Client: The target is the copper chaperone CopZ from Cytophagales: MNTILTDILIFKTNILEADIPAIAVVLNAESRITRWSVDCGDIDCVLRIEAQQIATTDVIRLVRKAGFHCEELPD

The starting nanobody, numbered sequentially along its chain, is: QLQLVESGGGLVQAGGSMRLSCAASGSISDYLMGWHRQAPGKQRELVAAYYSDGTGYDDSVKGRFTISRDNTKNTVYLQMNSLKVEDTAVYYCARYDGDDGHYDYWGQGTQVTVSS

Modelled complex:
Amino acid sequence: MNTILTDILIFKTNILEADIPAIAVVLNAESRITRWSVDCGDIDCVLRIEAQQIATTDVIRLVRKAGFHCEELPD
Amino acid sequence: QLQLVESGGGLVQAGGSMRLSCAASGSISDYLMGWHRQAPGKQRELVAAYYSDGTGYDDSVKGRFTISRDNTKNTVYLQMNSLKVEDTAVYYCARYDGDDGHYDYWGQGTQVTVSS
Repeated sequence: MNTILTDILIFKTNILEADIPAIAVVLNAESRITRWSVDCGDIDCVLRIEAQQIATTDVIRLVRKAGFHCEELPD
Repeated sequence: QLQLVESGGGLVQAGGSMRLSCAASGSISDYLMGWHRQAPGKQRELVAAYYSDGTGYDDSVKGRFTISRDNTKNTVYLQMNSLKVEDTAVYYCARYDGDDGHYDYWGQGTQVTVSS
């Protein structure tokens, strides 16, 4: 089996729980993303991406295409 | 500018079916498309979304509603089955086109009324 490393990418967004069906259909269409989640608690609606061979700019483009704000989470 | 025109709404008895159409004046094939609805006194809410042969649904309509697309006609459909009185709303088609929704396109809406 190949040993492809999985990258973990973290973003600040404005995705709300009611928006999940829309963002899901966009993210699930990207084969390089193996898993994702959105945490809309009291924090910046954090989007967590597990992916292979995808750049942060590509993820930002995908999320913005669905009509949401997306930026790398500041340290 | 892109125009979206919804049609197919009307009066239907609970338990019935109805199909909505959204005709676009331009290409929709690379865009996230969605159906939203707004009941009297409520905020507009997402119903269904379509992107790249994938679909997504609000929990309230899963198993009853189906979104589909015909690229040759630039048209998106919403097949609504097992309709309930609480599905009564104006239904809007949207094409999402970038940052924070500032560039989204919306139709004028079509009324769906479900009578008991």

Consultant: Every structure and binding outcome here is computed, not measured.

Client: The binder's Gly56, in CDR2, grazes target Pro21 and Val25, while its Asp100, in CDR3, brushes target Asn14, Gly67, Phe68 and His69. Is Gly56→Tyr/Asp100→Tyr a predicted upgrade for binding?

Consultant: No, it's a large predicted downgrade, so the starting design remains the running best. The variant has no reliable placement on CopZ. A ring may not fit where glycine sits, though either mutation could be responsible.

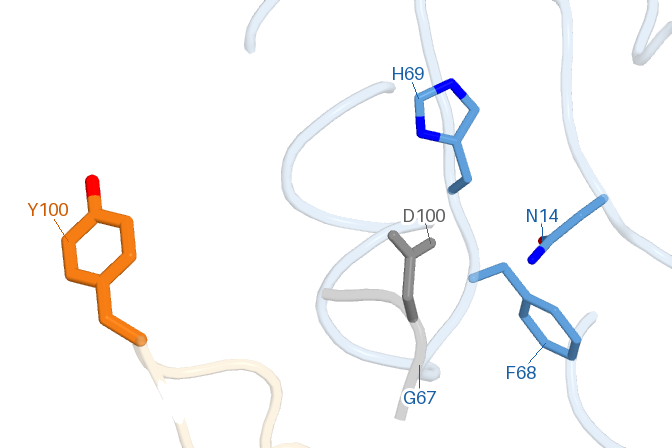
Asp100→Tyr is overlaid on the earlier pose, with the old side chain gray, the new one orange, and target Asn14, Gly67, Phe68 and His69 blue. The close-ups each come from a single predicted structure, whose polar contacts are dashed; the text follows the consensus of the predictions, so the two can differ.

Client: In CDR2, Tyr51 rests against target Val25, Val26, Ala29 and Lys65 and hydrogen-bonds to that lysine, while Tyr57 skims target Pro21. Tell me plainly whether Tyr51→Ile/Tyr57→Thr helps or harms predicted binding.

Consultant: It harms it greatly, leaving the modelled complex uncertain. I suspect position 51, since isoleucine has neither tyrosine's broad ring nor its hydroxyl, but this design doesn't separate the mutations.

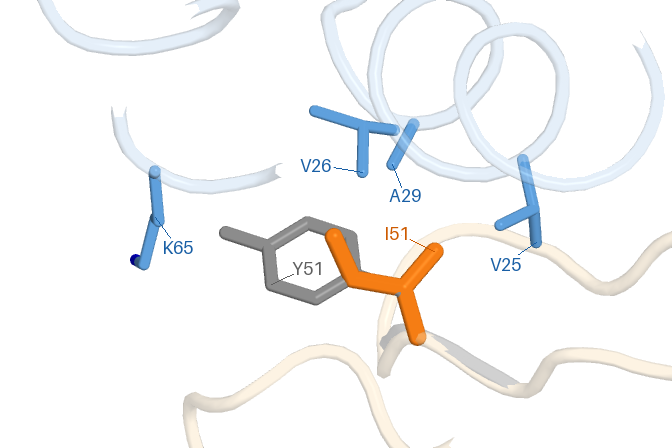
Tyr51→Ile is overlaid on the earlier pose beside target Val25, Val26, Ala29 and Lys65.

Client: The binder's Asp99 forms a salt bridge with target Arg64, next to the lightly engaged Asp100. Is the nanobody expected to bind better with Asp99→Gly/Asp100→His?

Consultant: No, the prediction is worse. Gly99 only brushes target Arg64, Gly67 and Phe68, and His100 lies against Arg64. Removing both carboxylates probably leaves that positive arginine without a charge partner.

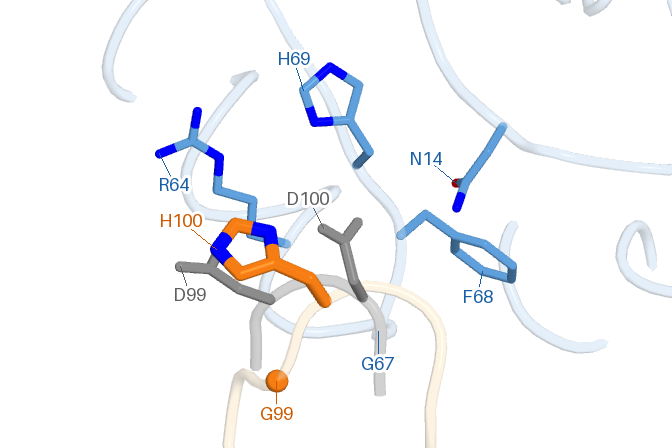
Asp99→Gly/Asp100→His is shown with target Asn14, Arg64, Gly67, Phe68 and His69.

Client: Asp58 in CDR2 only just reaches target Pro21. Is the Asp58→Leu design modelled as a stronger binder than the running best, or a weaker one?

Consultant: It's modelled as weaker. Leu58 finds no lasting contact with the target. Leaving a greasy side chain in water may be the cost, although the contacts explain little here.

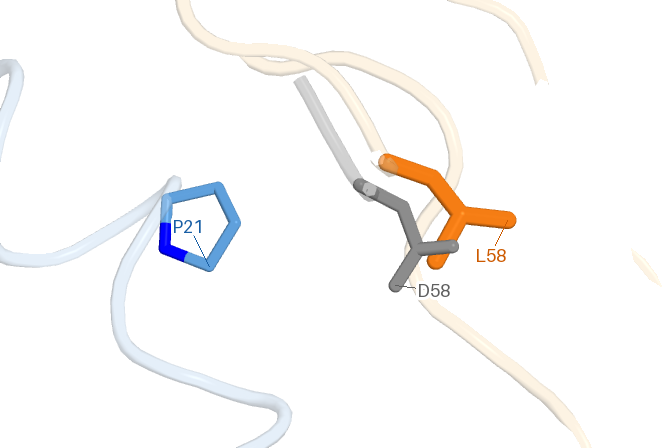
Asp58→Leu is shown with target Pro21.

Client: Leu32 in CDR1 nestles against target Val26 and Ala66, and Tyr51 supplies its packing and hydrogen bond nearby. Is Leu32→Lys/Tyr51→Thr a computed upgrade over the running best?

Consultant: No, it's a steep computed downgrade, with no dependable bound arrangement. Putting a charge against nonpolar residues while shrinking the neighbouring aromatic plausibly dismantles the hydrophobic centre of the interface.

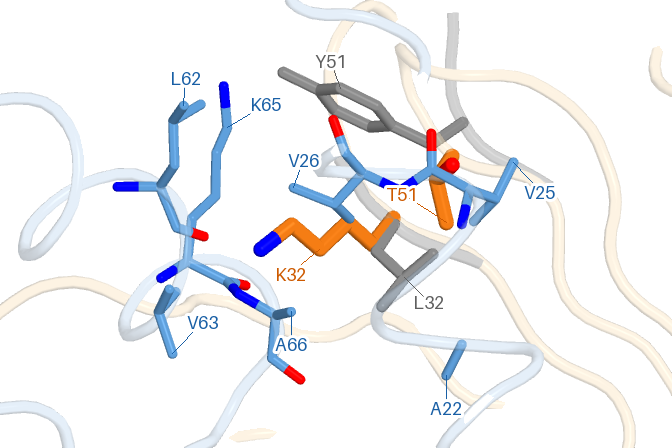
Leu32→Lys/Tyr51→Thr is overlaid on the earlier pose with target Ala22, Val25, Val26, Leu62, Val63, Lys65 and Ala66.

Client: Binder Gly56 lies lightly against target Pro21 and Val25, as Asp100 does around target Gly67. Does Gly56→Val/Asp100→His help or harm predicted binding?

Consultant: It harms it severely, and the prediction cannot place the nanobody with confidence. Branched valine may crowd the target helix where glycine allows a close approach, though the lost aspartate could also matter.

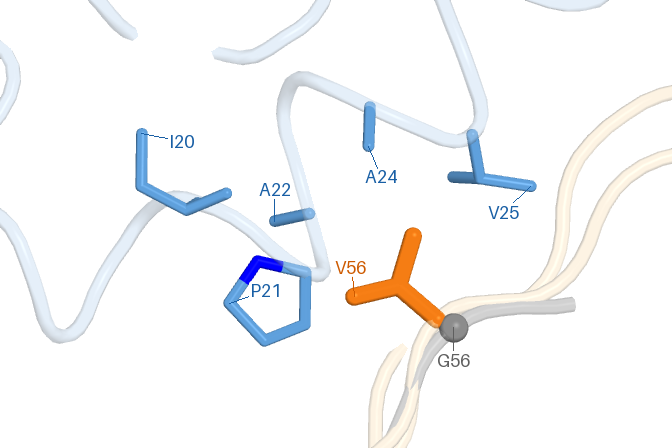
Gly56→Val is overlaid on the earlier pose near target Ile20, Pro21, Ala22, Ala24 and Val25.

Client: Binder Leu32 and Tyr51 both lean on target Val26, among their other contacts. Is binding expected to be better with Leu32→Asn/Tyr51→Val?

Consultant: No, it's expected to be far worse, and no trustworthy complex emerges. Asparagine is near leucine's size but polar, and valine is much shorter than tyrosine, so together they probably cover this nonpolar patch poorly.

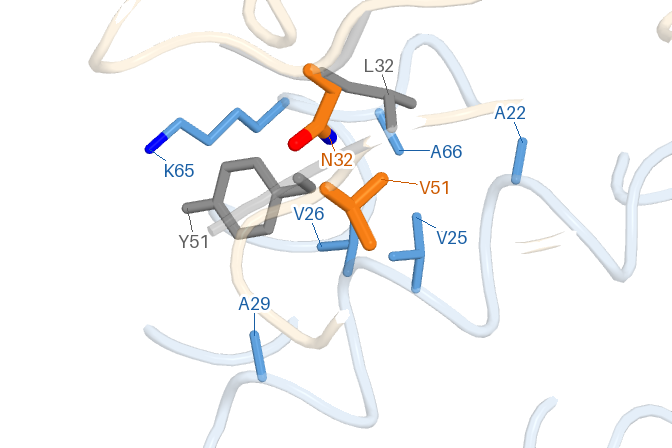
Leu32→Asn/Tyr51→Val is overlaid on the earlier pose with target Ala22, Val25, Val26, Ala29, Lys65 and Ala66.

Client: Tyr51→Glu changes only the binder residue spanning target Val25, Val26, Ala29 and Lys65. Does that predict a stronger binder or a weaker one?

Consultant: A much weaker one is predicted, with no settled position on CopZ. Glutamate could in principle pair with target Lys65, but that apparently cannot replace a ring covering valines and alanine. This mutation shows that Tyr51 matters in its own right.

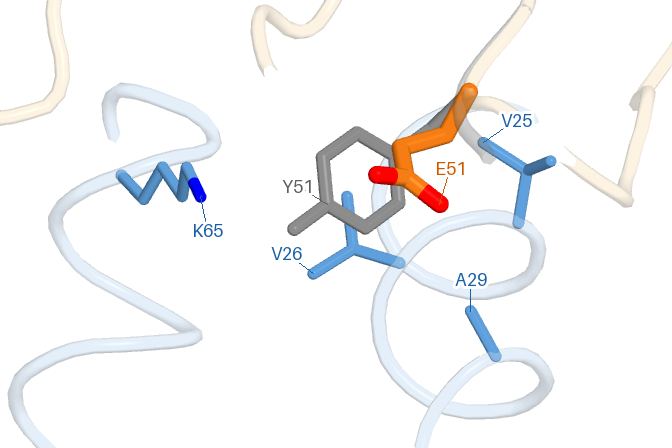
Tyr51→Glu is overlaid on the earlier pose beside target Val25, Val26, Ala29 and Lys65.

Client: Take binder Gly56 and Asp100 again, with their glancing contacts around target Pro21 and Gly67 respectively. Is Gly56→Tyr/Asp100→His a predicted upgrade?

Consultant: No, it's a major predicted downgrade, and the binding geometry is unresolved. His100 is compatible with a defined complex when paired with Gly99, so bulk at position 56 seems the likelier problem.

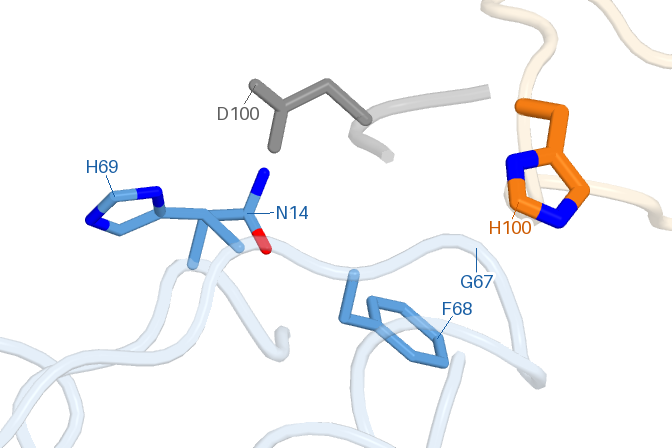
Asp100→His is overlaid on the earlier pose near target Asn14, Gly67, Phe68 and His69.

Client: Binder Asp58 skims target Pro21, and Asp100 skims target Asn14 and Gly67 through His69. Plainly, does Asp58→Tyr/Asp100→Tyr help or harm modelled binding?

Consultant: It harms modelled binding. Tyr58 still only grazes target Pro21, and Tyr100 holds no consistent contact. The design seems to give up negative charges without gaining useful packing from either ring.

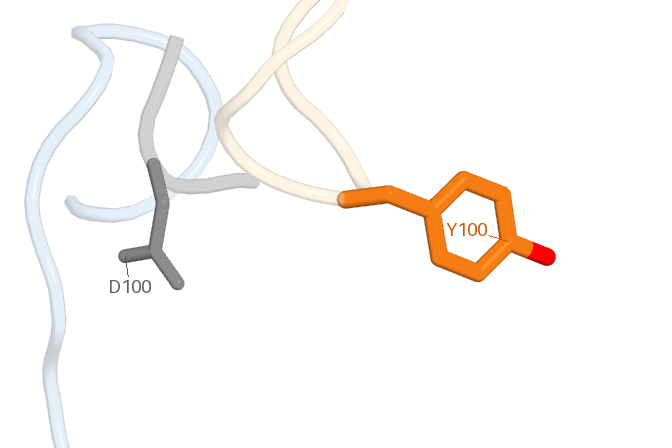
Asp100→Tyr is shown with the old binder overlaid on the new pose, and no target residue near enough to draw.

Client: In CDR3, Tyr96 brushes target Lys65 and Ala66, and Asp99 has its salt bridge to target Arg64. Is the nanobody predicted to bind better with Tyr96→Val/Asp99→Glu?

Consultant: Yes, the prediction is better, and this becomes the running best, with both mutations carried forward. Val96 sits against target Ala66, while Glu99 keeps no regular target contact. A snugger fit from compact valine may outweigh losing that salt bridge, but neither mutation can be credited alone.

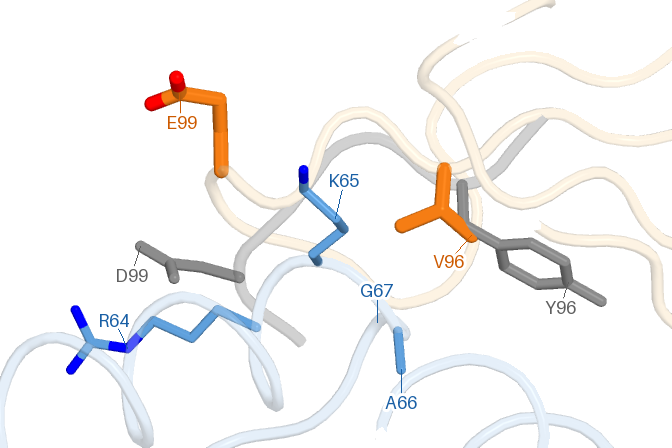
Tyr96→Val/Asp99→Glu is shown with target Arg64, Lys65, Ala66 and Gly67.

Client: Gly54 in CDR2 just reaches target Val25, and Val96 now rests on target Ala66. Is Gly54→Asn/Val96→Trp computed to be stronger or weaker than the new running best?

Consultant: It's computed to be far weaker. Asn54 packs against target Val25, Asn28 and Ala29, and Trp96 still meets Ala66, so the contacts alone don't explain it. Tryptophan may be too bulky, or burying asparagine's polar amide may be costly.

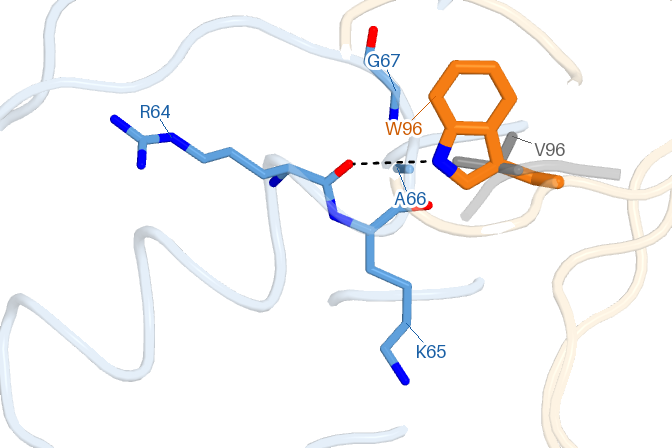
Val96→Trp is shown with target Arg64, Lys65, Ala66 and Gly67.

Client: Binder Leu32 bridges target Val26 and Ala66. Is Leu32→Glu alone an expected upgrade for binding?

Consultant: No, expect a sharp downgrade, with no credible docked structure. A carboxylate there would probably shed water without finding a partner on those nonpolar side chains. That fits the designs carrying lysine or asparagine here too.

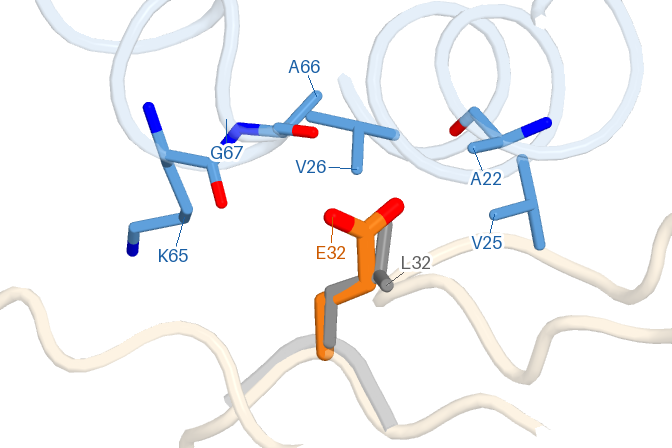
Leu32→Glu is overlaid on the earlier pose with target Ala22, Val25, Val26, Lys65, Ala66 and Gly67.

Client: Ala49 in CDR2 sits against target Ala22. Tell me whether Ala49→Thr helps or harms predicted binding.

Consultant: It harms predicted binding badly, even though Thr49 keeps target Ala22 and adds Val25. Alanine against alanine suggests a tight gap, where a branched side chain could wedge the surfaces apart or bury an unpaired hydroxyl. Touching more residues needn't mean fitting better.

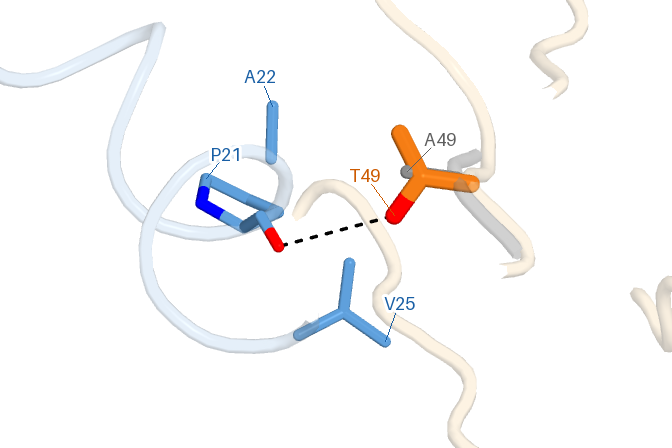
Ala49→Thr is shown with target Pro21, Ala22 and Val25.

Client: Binder Asp58 grazes target Pro21, and Val96 presses on target Ala66. Is modelled binding better with Asp58→Leu/Val96→Leu?

Consultant: No, it's modelled as far worse. Leu58 still grazes Pro21, while Leu96 leaves Ala66 and merely brushes target Lys65. Elsewhere, binder Asp30 gains a backbone hydrogen bond to Lys65, and Ala49 loses its packing against target Ala22. The longer residue at 96 may shift the interface, though Asp58→Leu is also unfavorable by itself in the starting design.

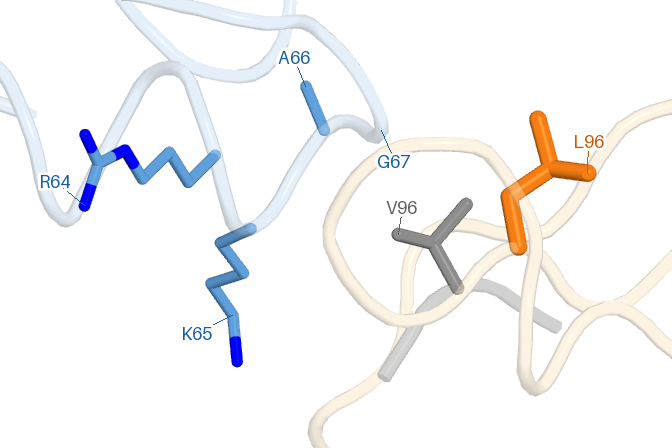
Val96→Leu is shown with target Arg64, Lys65, Ala66 and Gly67.

Client: Binder Tyr51 covers target Val25, Val26, Ala29 and Lys65, hydrogen bond included, and its neighbour Ser52 skims Ala29. Is Tyr51→Trp/Ser52→Leu predicted to be stronger or weaker?

Consultant: Much weaker, by prediction. Trp51 retains packing with target Val25, Val26 and Lys65 but loses Ala29 and the hydrogen bond, and Leu52 hardly reaches Ala29. Tyrosine's particular shape and hydroxyl seem to matter, although Leu52 may share the blame.

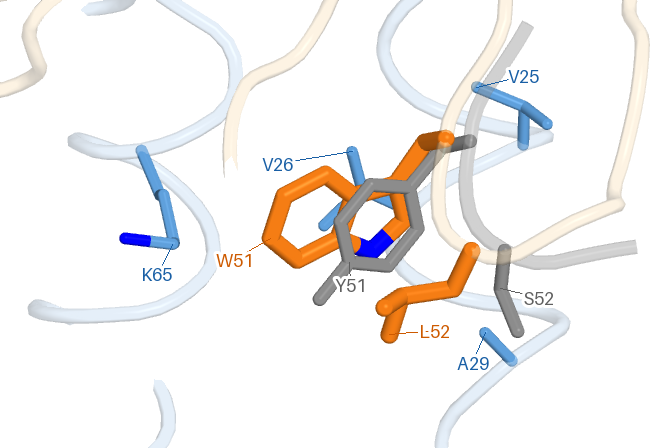
Tyr51→Trp/Ser52→Leu is shown with target Val25, Val26, Ala29 and Lys65.

Client: Binder Gly56 and Tyr57 both lightly touch target Pro21, and the glycine also brushes Val25. Is Gly56→Ile/Tyr57→Arg a computed upgrade?

Consultant: No, it's a heavy computed downgrade, without a convincing bound orientation. Every design replacing Gly56 ends that way, suggesting little room for a side chain, though each also carries another mutation.

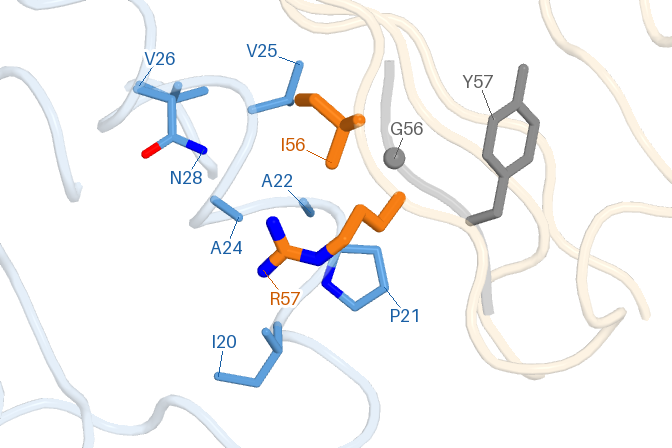
Gly56→Ile/Tyr57→Arg is overlaid on the earlier pose with target Ile20, Pro21, Ala22, Ala24, Val25, Val26 and Asn28.

Client: Binder Gly54 makes only faint contact with target Val25. Does Gly54→Leu help or harm predicted binding?

Consultant: It helps predicted binding and joins the running best. Leu54 lies across target Val25, Asn28 and Ala29, probably extending the hydrophobic contact beside Tyr51. Asparagine reaches the same residues, but its pairing with Trp96 prevents a clean comparison.

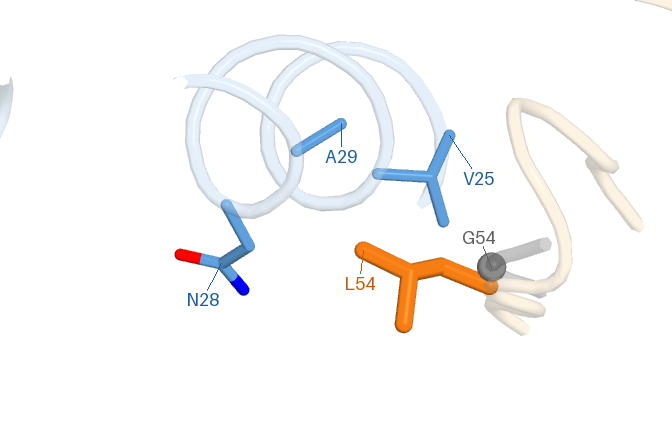
Gly54→Leu is shown with target Val25, Asn28 and Ala29.

Client: Which design is best overall?

Consultant: Gly54→Leu/Tyr96→Val/Asp99→Glu, which has a confidently modelled interface and is predicted to bind far better than the start: QLQLVESGGGLVQAGGSMRLSCAASGSISDYLMGWHRQAPGKQRELVAAYYSDLTGYDDSVKGRFTISRDNTKNTVYLQMNSLKVEDTAVYYCARVDGEDGHYDYWGQGTQVTVSS

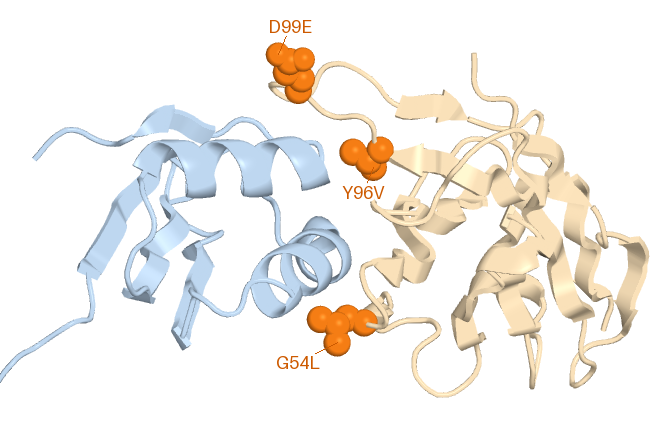
The whole final complex shows the target in pale blue and the binder in pale orange, with side chains that differ from the start as orange spheres.

Client: So what does this target want from a binder?

Consultant: The predictions favor closely fitted, mostly nonpolar side chains against CopZ's helices. Hydrophobic Leu32 covers target Val26 and Ala66, while Tyr51 spans target Val25, Val26, Ala29 and Lys65 and hydrogen-bonds to the lysine. Framework Leu46 rests on target Pro21 and Ala22, and Leu54 extends the packing over Val25, Asn28 and Ala29. Small side chains appear to suit the close approaches, with Ala49 against target Ala22 and Val96 against target Ala66. An acidic CDR3 partner for target Arg64 also seems worthwhile, and in the final design Asp100 makes that salt bridge.

The predictions argue against charge at binder positions 32 and 51, enlarging Ala49, and trading Asp58 for a hydrophobic residue. Less directly, the paired mutations favor keeping glycine at 56 and avoiding bulk at 96. Of the places where larger side chains appear, only position 54 shows a clear predicted benefit, with leucine lying along the target helix.